Client: The target is ThiS from Kineosporia, a small sulfur carrier protein that takes part in making thiamin; this may be one domain of it. Its sequence is: MEIFVNGQALQVPDGSSVAQAVKLFAPTVEPGRGAAVALGDQVVASSRWSQTAVNAGDHLELLTAVAGG
Client: The binder is an antibody Fv, heavy chain (HC) and light chain (LC), numbered sequentially along each chain. The starting design is: VH: EVQLQQSGPELEKPGASVKISCKASGYTFTDFAINWVKQSNGKSLEWIGNIYAVFGNTSYNQKFKGRATLTVDKSSSTAYMQLKSLTSEDSAVYYCARPGDGLSPLRYWGQGTTLTVSS VL: DIQMTQSPASLSASVGETVTITCRASKNVRYYLAWYQQKQGKSPQLLVYNAKKLEEGVPSRFSGSGSGTQFSLKINSLQPEDFGSYYCQHTHEKPYTFGGGTKLEIK

The predicted pose of the binder on its target:
């Protein structure tokens, strides 16, 4: 299925979690280490990345402190 | 209870800048983006952009890019929107808004801030 | 940018009538569509999200339908408090654009 991460299309297996999507998009990013993920303008707690499913057409935002604001 | 309290009305001259505040309470400020919406003539609604308090990440409607600046102060749970180089077309009501918990897009709204730009 | 074409721009109806407002997206927005009500002098209030889900506290006489590019908001048995303005908005991708609004007036 297709989802979007920071506006970029990403193919993920059906039934993928937020954790799996992040691993495919940014494999060096680790939960709880200066990165956050949002769905629908809501931050997904890092402890819930593996439990939170993504759906086809979902837009994820990978947020990092490097942007500074 | 989730509340968004905006700063009061603004009266400015063309060419000036203005900064509108939106103080959040009743939730964890870093868990949600704050969105900003312009309403012209009591009718047209336009999304200006949003900001995530967790790291200050912003997205802008291209129409407002370069003129609008979104910031947050995590210590006061306050979001800000600054507009530069004001014209009479910036006269509007400006809202801050936050999504609801179930991915409901703009569940909580501030009361609005009226900006009047006149010579 | 995804354009949201809302119709009609204005509508007159009597208490007790049923009305339907439509919203068309220029691109497939899936189910990422919301409806808002705005009474004069007040902030917008969320009515429906994900095209069909009624927000808590909203009367069941409101209903949303549609997906993809075609959406409707239906108000059964209009009440005096239902007069005001209505807006659709997509949140499929940024910018999150609104429809032009529908002013619902008492006949």
């Amino acid at each position: 299925m297709e989802i979007f991460v920071n506006g970029q299309a990403l193919q993920v297996p059906d039934g993928s979690s937020v954790a799996q999507a992040v691993k495919l998009f940014a494999p060096t990013v680790e939960p709880g280490r200066g990165a956050a993920v949002a769905l629908g303008d809501q931050v997904v707690a890092s402890s819930r990345w593996s439990q939170t499913a993504v759906n086809a057409g979902d837009h994820l935002e990978l947020l990092t402190a490097v942007a500074g604001g | 209870e989730v509340q968004l309290q905006q700063s009061g009305p603004e009266l400015e001259k063309p060419g000036a800048s203005v900064k509108i505040s939106c103080k959040a309470s009743g939730y964890t400020f870093t868990d949600f983006a704050i969105n900003w919406v312009k309403q012209s003539n009591g009718k047209s609604l336009e999304w200006i952009g949003n900001i995530y308090a967790v790291f200050g990440n912003t997205s802008y409607n291209q129409k407002f890019k370069g003129r609008a600046t979104l910031t947050v102060d995590k210590s006061s749970s306050t979001a800000y929107m600054q507009l530069k180089s004001l014209t009479s077309e910036d006269s509007a009501v400006y809202y801050c808004a936050r999504p609801g918990d179930g991915l409901s897009p703009l569940r909580y709204w501030g009361q609005g801030t009226t900006l009047t730009v006149s010579s | 940018d995804i354009q949201m074409t809302q119709s009609p721009a204005s509508l007159s109806a009597s208490v007790g009538e049923t009305v339907t407002i439509t919203c068309r997206a220029s691109k497939n927005v899936r189910y990422y569509l919301a409806w808002y009500q705005q009474k004069q002098g007040k902030s917008p209030q969320l009515l429906v999200y994900n095209a069909k889900k009624l927000e808590e506290g909203v009367p069941s006489r409101f209903s949303g339908s549609g997906s993809g590019t075609q959406f409707s908001l239906k108000i059964n048995s209009l009440q005096p408090e239902d007069f005001g303005s209505y807006y659709c908005q997509h949140t499929h991708e940024k910018p999150y654009t609104f429809g032009g609004g529908t002013k619902l007036e008492i006949k």
Client: Where does it sit?

Consultant: On a patch of the target where strand residues E2, F4, A36, L39, E61 and L63 meet loop residues G40 to V43, G57 and H59. That mixes greasy surface with the acids E2, D41 and E61. HC Y52 and F55 cover much of the greasy part, several HC residues gather around D41, and LC K94 forms a salt bridge with E61. Everything here, poses and binding effects alike, is inferred by computation; none of it has been observed in an experiment.

Client: Take the starting design as the template. The first trial is HC Y52R/L103Q. Y52 lies against the target's A38, D41, V43, E61 and L63 and hydrogen-bonds to E61; L103 rests on L39. Does the Y52R/L103Q variant hold on to the target more tightly?

Consultant: Seemingly not; its predicted grip loosens greatly, so the template stays. Neither new side chain gets a reliable modelled position, so the contacts can't explain much. Both replacements put polar groups where greasy contacts had been, which may be part of it, but the two can't be separated.

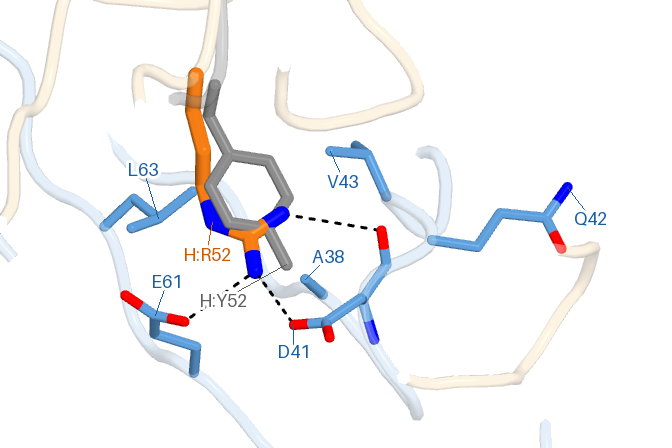
HC Y52R, old side chain gray and new one orange, beside the target's A38, D41, Q42, V43, E61 and L63 in blue. These views use one predicted model apiece and draw its polar contacts as dashes; the text counts only contacts that most of the models share.

Client: Next, HC F32I/N57M with LC Y31K. F32 packs against the target's Q42, N57 touches L63 and hydrogen-bonds to the backbone of T64, and LC Y31 only grazes N55 and D58. Relative to the template, would this trio be expected to raise or lower binding?

Consultant: Lower it, most likely, so the template is kept. I32 still meets Q42 and M57 still meets L63, but methionine can't replace asparagine's hydrogen bond to T64, and K31 finds no lasting partner. HC N35 and N50 also lose their hydrogen bonds to D41. Lost polar contacts are a plausible cause, though no single replacement can be blamed.

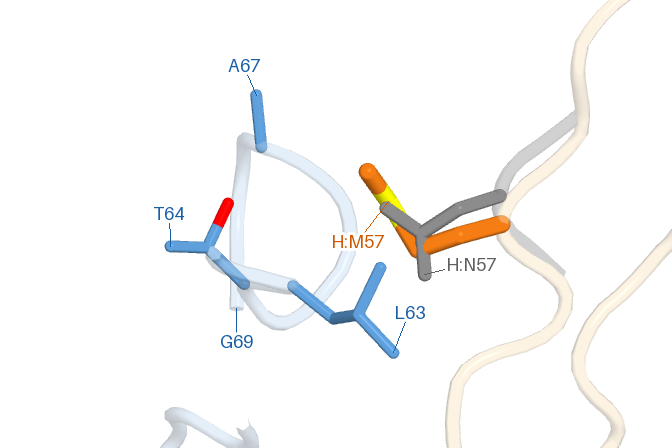
HC N57M, with the target's L63, T64, A67 and G69.

Client: Now HC F55S alone. F55 spreads over the target's G34, A35, A36, L63, T64 and A65. I'm worried F55S might wreck binding. Should I be?

Consultant: Yes, binding is predicted to worsen, and the template stands. S55 makes only glancing contact with L63, T64 and V66. HC Y52 and G102 pick up backbone hydrogen bonds elsewhere, but these don't seem to compensate. The likely reason is size and greasiness: serine is too small and polar to cover what the phenylalanine covered.

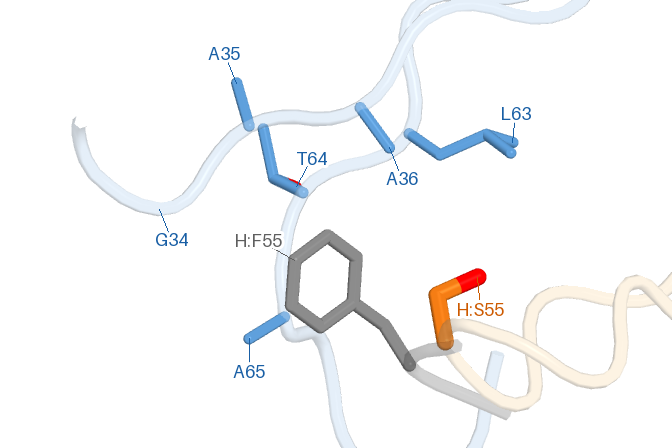
HC F55S, with the target's G34, A35, A36, L63, T64 and A65.

Client: On the light chain, Y96W. Y96 hydrogen-bonds to the target's D41. Is predicted binding to the target enhanced by the Y96W variant?

Consultant: No, it's essentially unaltered, so the template doesn't change. W96 packs on D41 instead of hydrogen-bonding to it. LC K94 moves its salt bridge from E61 to D41, while HC Y52 lets go of E61. Those gains and losses may roughly cancel.

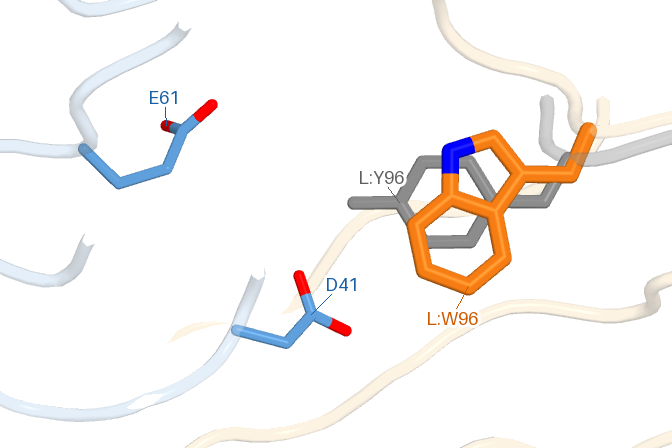
LC Y96W, with the target's D41 and E61.

Client: HC G56A is a small change. G56 merely brushes the target's G69. Is G56A likely to strengthen binding?

Consultant: No, probably neutral; the template remains. A56 has no steady contact with the target. One added methyl group at a spot that contributed little would be expected to matter little.

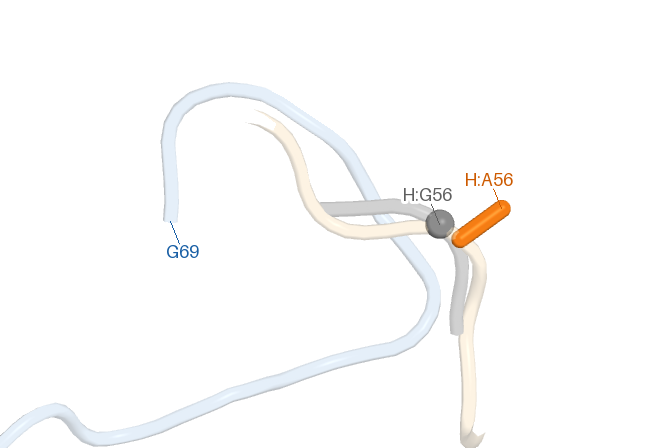
HC G56A, with the target's G69.

Client: Then HC D101P/S104R. D101 barely reaches the target's Q42, and S104 has no steady contact. How would you characterise the predicted impact of D101P/S104R on the bound state?

Consultant: The bound state is stabilised in the predictions, and this variant becomes the template. R104 packs on the target's G40, D41 and H59, forms salt bridges with D41 and E61, and hydrogen-bonds to H59. P101 touches little more than D101 did. HC L103 gains a backbone hydrogen bond with D41, and LC R30 a salt bridge with E2, while HC N35 and N50 lose D41. A positive side chain among acids is the likeliest reason, but removing the negative D101 may also help; the pair was tried only together.

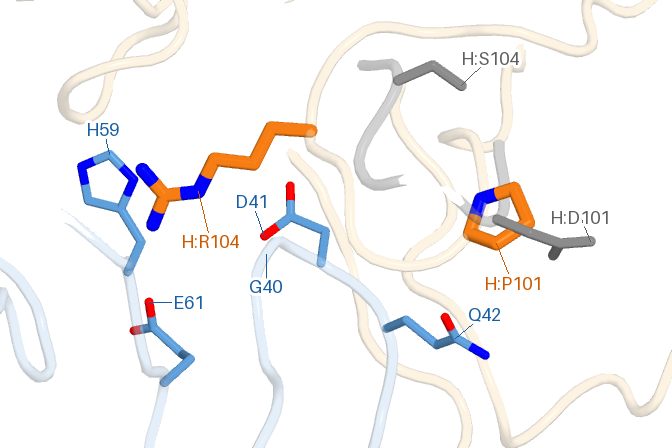
HC D101P/S104R, the old binder laid onto the new pose, with the target's G40, D41, Q42, H59 and E61.

Client: On that template, HC N57H with LC R30H. N57 touches the target's L63 and hydrogen-bonds to the backbone of T64; R30 has its salt bridge with E2 and packs on F4. Does this variant hold on to the target more tightly?

Consultant: Seemingly not; its predicted grip loosens, and the template stays. H57 keeps both of N57's contacts, whereas H30 makes no steady contact. HC G102 and L103 also lose their backbone hydrogen bonds. Losing the arginine's charge near E2 is a reasonable suspect, but this trial alone doesn't settle it.

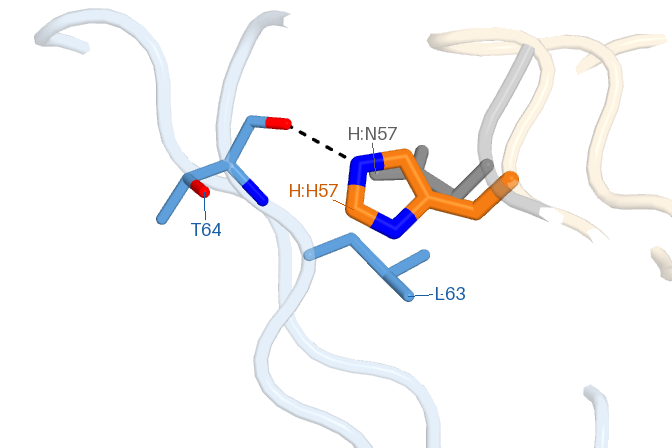
HC N57H, with the target's L63 and T64.

Client: Next, HC V54M with LC Y32N/T91A. V54 grazes the target's A36, V43 and L63. LC Y32 hydrogen-bonds to the backbone of G57 and packs on H59, which T91 just reaches. Relative to the template, would this be expected to raise or lower binding?

Consultant: Lower it, most likely; the template is unchanged. M54 packs on V43, and N32 both packs on H59 and hydrogen-bonds to it, so the direct contacts look respectable. LC H92 does lose its hydrogen bond to H59, but the contacts don't clearly explain the result.

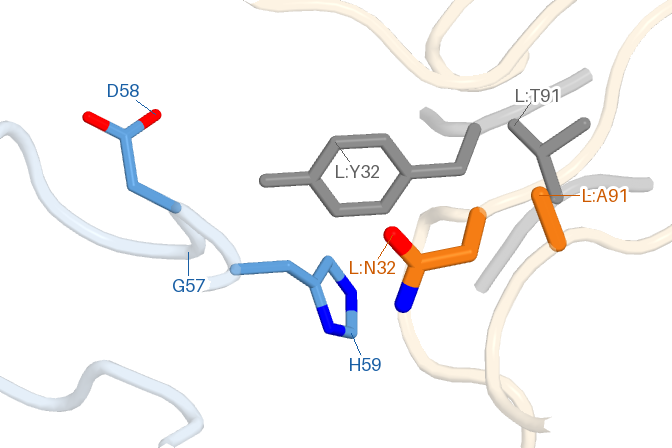
LC Y32N/T91A, with the target's G57, D58 and H59.

Client: HC G102N. G102 hydrogen-bonds to the target's Q42 through its backbone. I'm worried G102N might wreck binding. Should I be?

Consultant: No, it seems to leave predicted binding alone, so the template stands. N102 keeps that backbone hydrogen bond and adds packing on L39. Against that, HC R104 loses its hydrogen bond to H59 and LC Y96 its packing on D41, so the changes may offset one another.

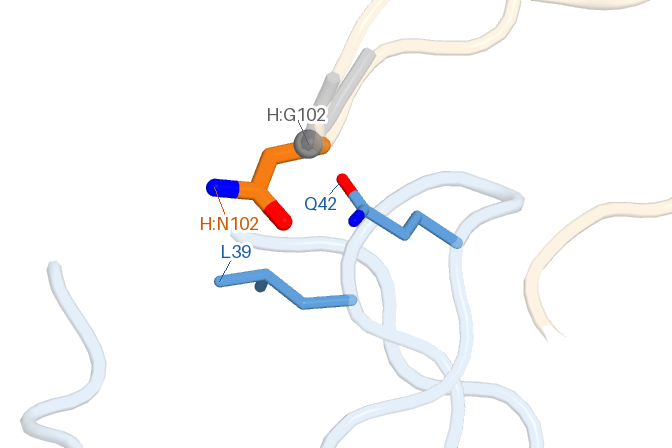
HC G102N, with the target's L39 and Q42.

Client: HC D31Q/G102L with LC T91Q. D31 pairs backbone to backbone with the target's V43, G102 has its backbone bond to Q42, and T91 is at the fringe near H59. Is predicted binding enhanced?

Consultant: No, diminished, and the template is retained. Q31 keeps the backbone pairing, but L102 only grazes Q42 and Q91 touches nothing steadily. HC L103 loses its backbone hydrogen bond with D41, although N35 and N50 regain theirs. Disturbance around position 102 is one possible reason, not an isolated one.

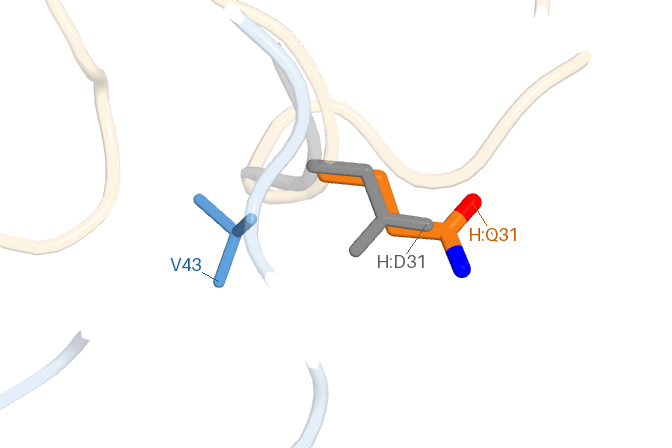
HC D31Q, with the target's V43.

Client: HC F32Y/Y52L with LC Y32D. HC F32 packs on the target's Q42. HC Y52 packs on A38, D41, V43 and L63 and hydrogen-bonds to D41. LC Y32 hydrogen-bonds to the backbone of G57 and packs on H59. Is this trio likely to strengthen binding?

Consultant: Yes, likely, and it becomes the template. HC Y32 keeps the packing on Q42 and adds a hydrogen bond to it. LC D32 packs on H59 and hydrogen-bonds to it. L52 touches only V43, and F55 gives up some of its packing, so the gain doesn't come from more greasy contact. The new polar contacts may be responsible, but the credit can't be divided.

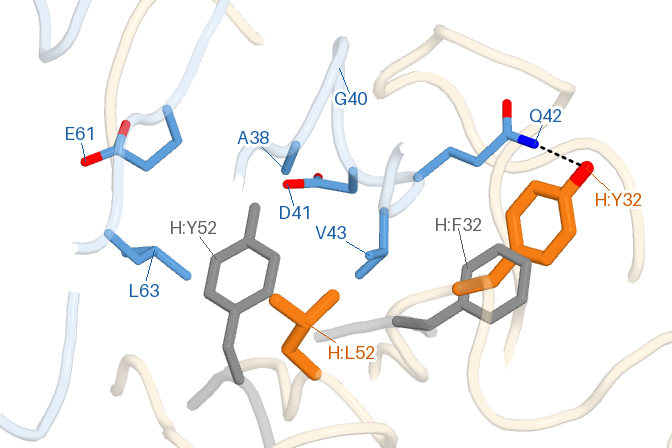
HC F32Y/Y52L, with the target's A38, G40, D41, Q42, V43, E61 and L63.

Client: HC R104Y alone. In this template R104 packs on the target's G40 and H59 and hydrogen-bonds to H59. How would you characterise the predicted impact of R104Y on the bound state?

Consultant: The bound state is strongly destabilised in the predictions, so the template stays. Y104 has no reliable modelled position. Tyrosine is polar and large but lacks arginine's positive charge, which probably suits the acids nearby.

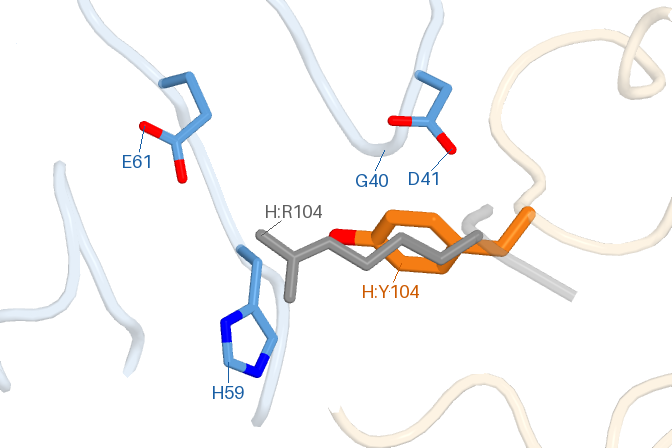
HC R104Y, with the target's G40, D41, H59 and E61.

Client: HC L52G. L52 packs on the target's V43. Does the L52G variant hold on to the target more tightly?

Consultant: Seemingly not; its predicted grip loosens greatly, and the template is kept. G52 makes no steady contact, HC A33 stops packing on D41, and F55 comes off L63. With no side chain, glycine leaves the greasy spot by V43 unfilled and may also loosen the loop.

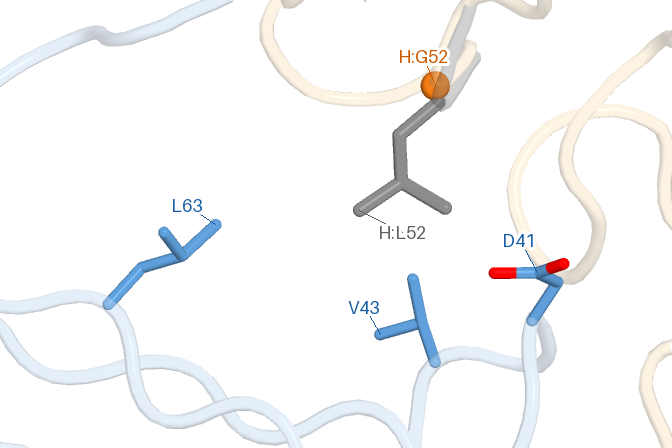
HC L52G, with the target's D41, V43 and L63.

Client: HC A33W/L103Y. Both A33 and L103 pair backbone to backbone with the target's D41, and A33 also packs on it. Relative to the template, would this be expected to raise or lower binding?

Consultant: Lower it, most likely, and by a lot; the template stands. W33 packs on A38, D41 and L63, and R104 gains a salt bridge with D41, yet both backbone pairings disappear. Bulky side chains probably don't fit this close to D41, though the two weren't tested apart.

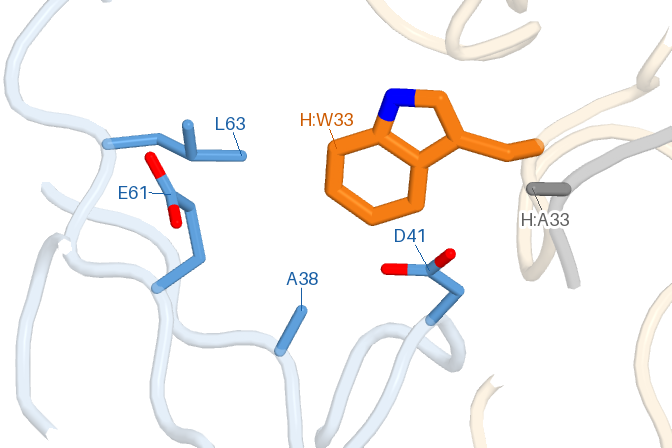
HC A33W, with the target's A38, D41, E61 and L63.

Client: LC D32Q/T91W. D32 packs on the target's H59 and hydrogen-bonds to it; T91 barely meets the same residue. I'm worried this pair might wreck binding. Should I be?

Consultant: Yes, binding is predicted to worsen severely, so the template stays. Neither Q32 nor W91 gets a reliable modelled position, which leaves the cause open. Losing the acid beside H59 and crowding from the tryptophan are both possible.

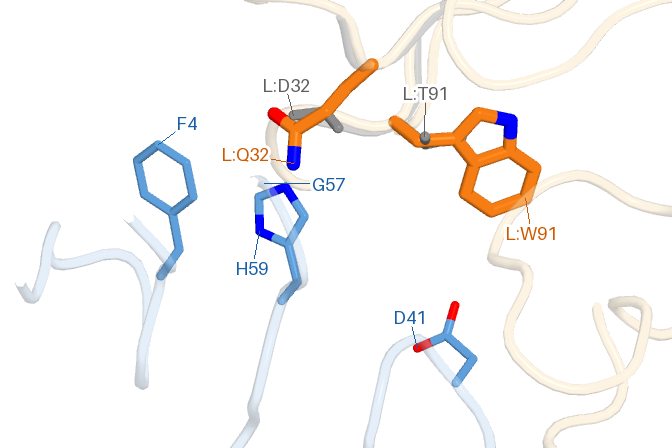
LC D32Q/T91W, laid onto the earlier design's pose, with the target's F4, D41, G57 and H59.

Client: HC N57H, this time by itself. In this template N57 only skims the target's L63 and G69. Is predicted binding enhanced by the N57H variant?

Consultant: Yes, enhanced, and it becomes the template. H57 packs properly on L63, while L52 loses its packing on V43. Histidine's larger aromatic ring probably covers L63 better. It also suggests that N57H wasn't the weak part of the earlier pairing with LC R30H, though the templates differ.

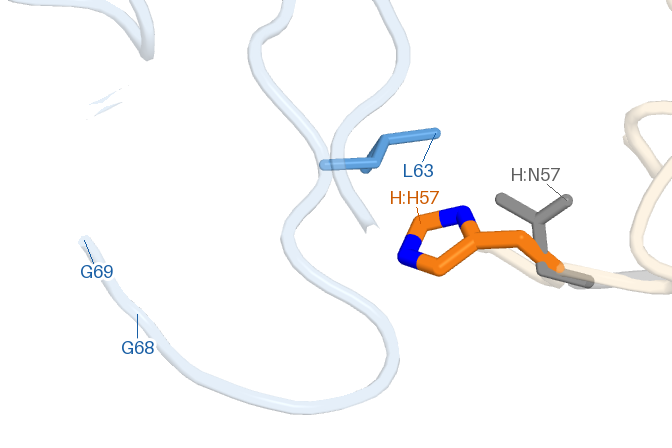
HC N57H, with the target's L63, G68 and G69.

Client: HC F55V/G102N. F55 packs on the target's A36, and G102 has its backbone bond to Q42. Is F55V/G102N likely to strengthen binding?

Consultant: No, it probably weakens it greatly, so the template is kept. N102 keeps the backbone bond, while V55 only grazes L63. As G102N alone looked neutral on an earlier template, the smaller side chain at 55 is the likelier culprit.

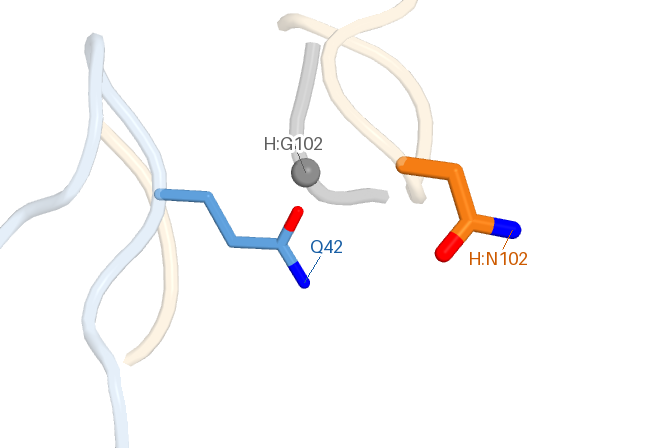
HC G102N, the old binder laid onto the new pose, with the target's Q42.

Client: So which design is best overall?

Consultant: The one carrying HC F32Y/Y52L/N57H/D101P/S104R and LC Y32D, predicted to bind far better than the starting design. Its sequence is: VH: EVQLQQSGPELEKPGASVKISCKASGYTFTDYAINWVKQSNGKSLEWIGNILAVFGHTSYNQKFKGRATLTVDKSSSTAYMQLKSLTSEDSAVYYCARPGPGLRPLRYWGQGTTLTVSS VL: DIQMTQSPASLSASVGETVTITCRASKNVRYDLAWYQQKQGKSPQLLVYNAKKLEEGVPSRFSGSGSGTQFSLKINSLQPEDFGSYYCQHTHEKPYTFGGGTKLEIK

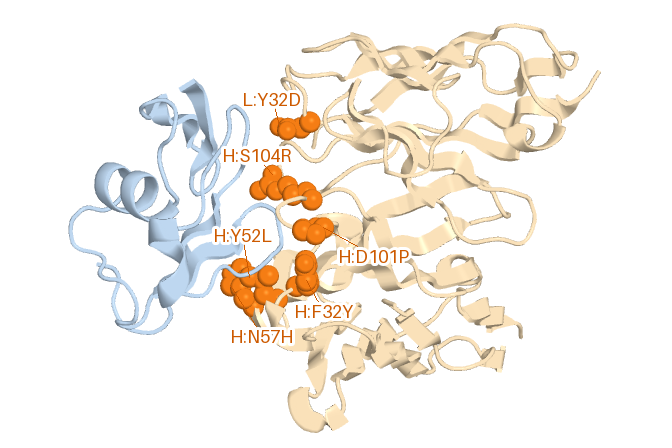
The whole final complex, target pale blue and binder pale orange, with the side chains that differ from the start as orange spheres.

Client: What does this target want from a binder?

Consultant: The predictions favor positive charge facing its acids. Keep arginine at HC 104, near D41, E61 and H59; tyrosine fares far worse there. LC R30, by E2, also looks worth keeping, though its loss was tried only alongside another replacement.

On the greasy side, keep phenylalanine at HC 55, since serine and probably valine cover too little. HC 52 wants a neutral side chain with some bulk: leucine serves, glycine fails badly, and arginine did poorly in a pair. Histidine suits HC 57, against L63.

Around D41, leave HC A33 and L103 alone, because their backbones make the contacts and bulkier partners went with a large predicted loss. Tyrosine at HC 32, by Q42, and aspartate at LC 32, by H59, belong to a favorable trio, so their separate worth is unproven.

HC G56 and G102 and LC Y96 each tolerated a single replacement, but offered no gain. Avoid trimming the greasy contacts, removing charge beside the acids, or crowding the backbone pairing at D41.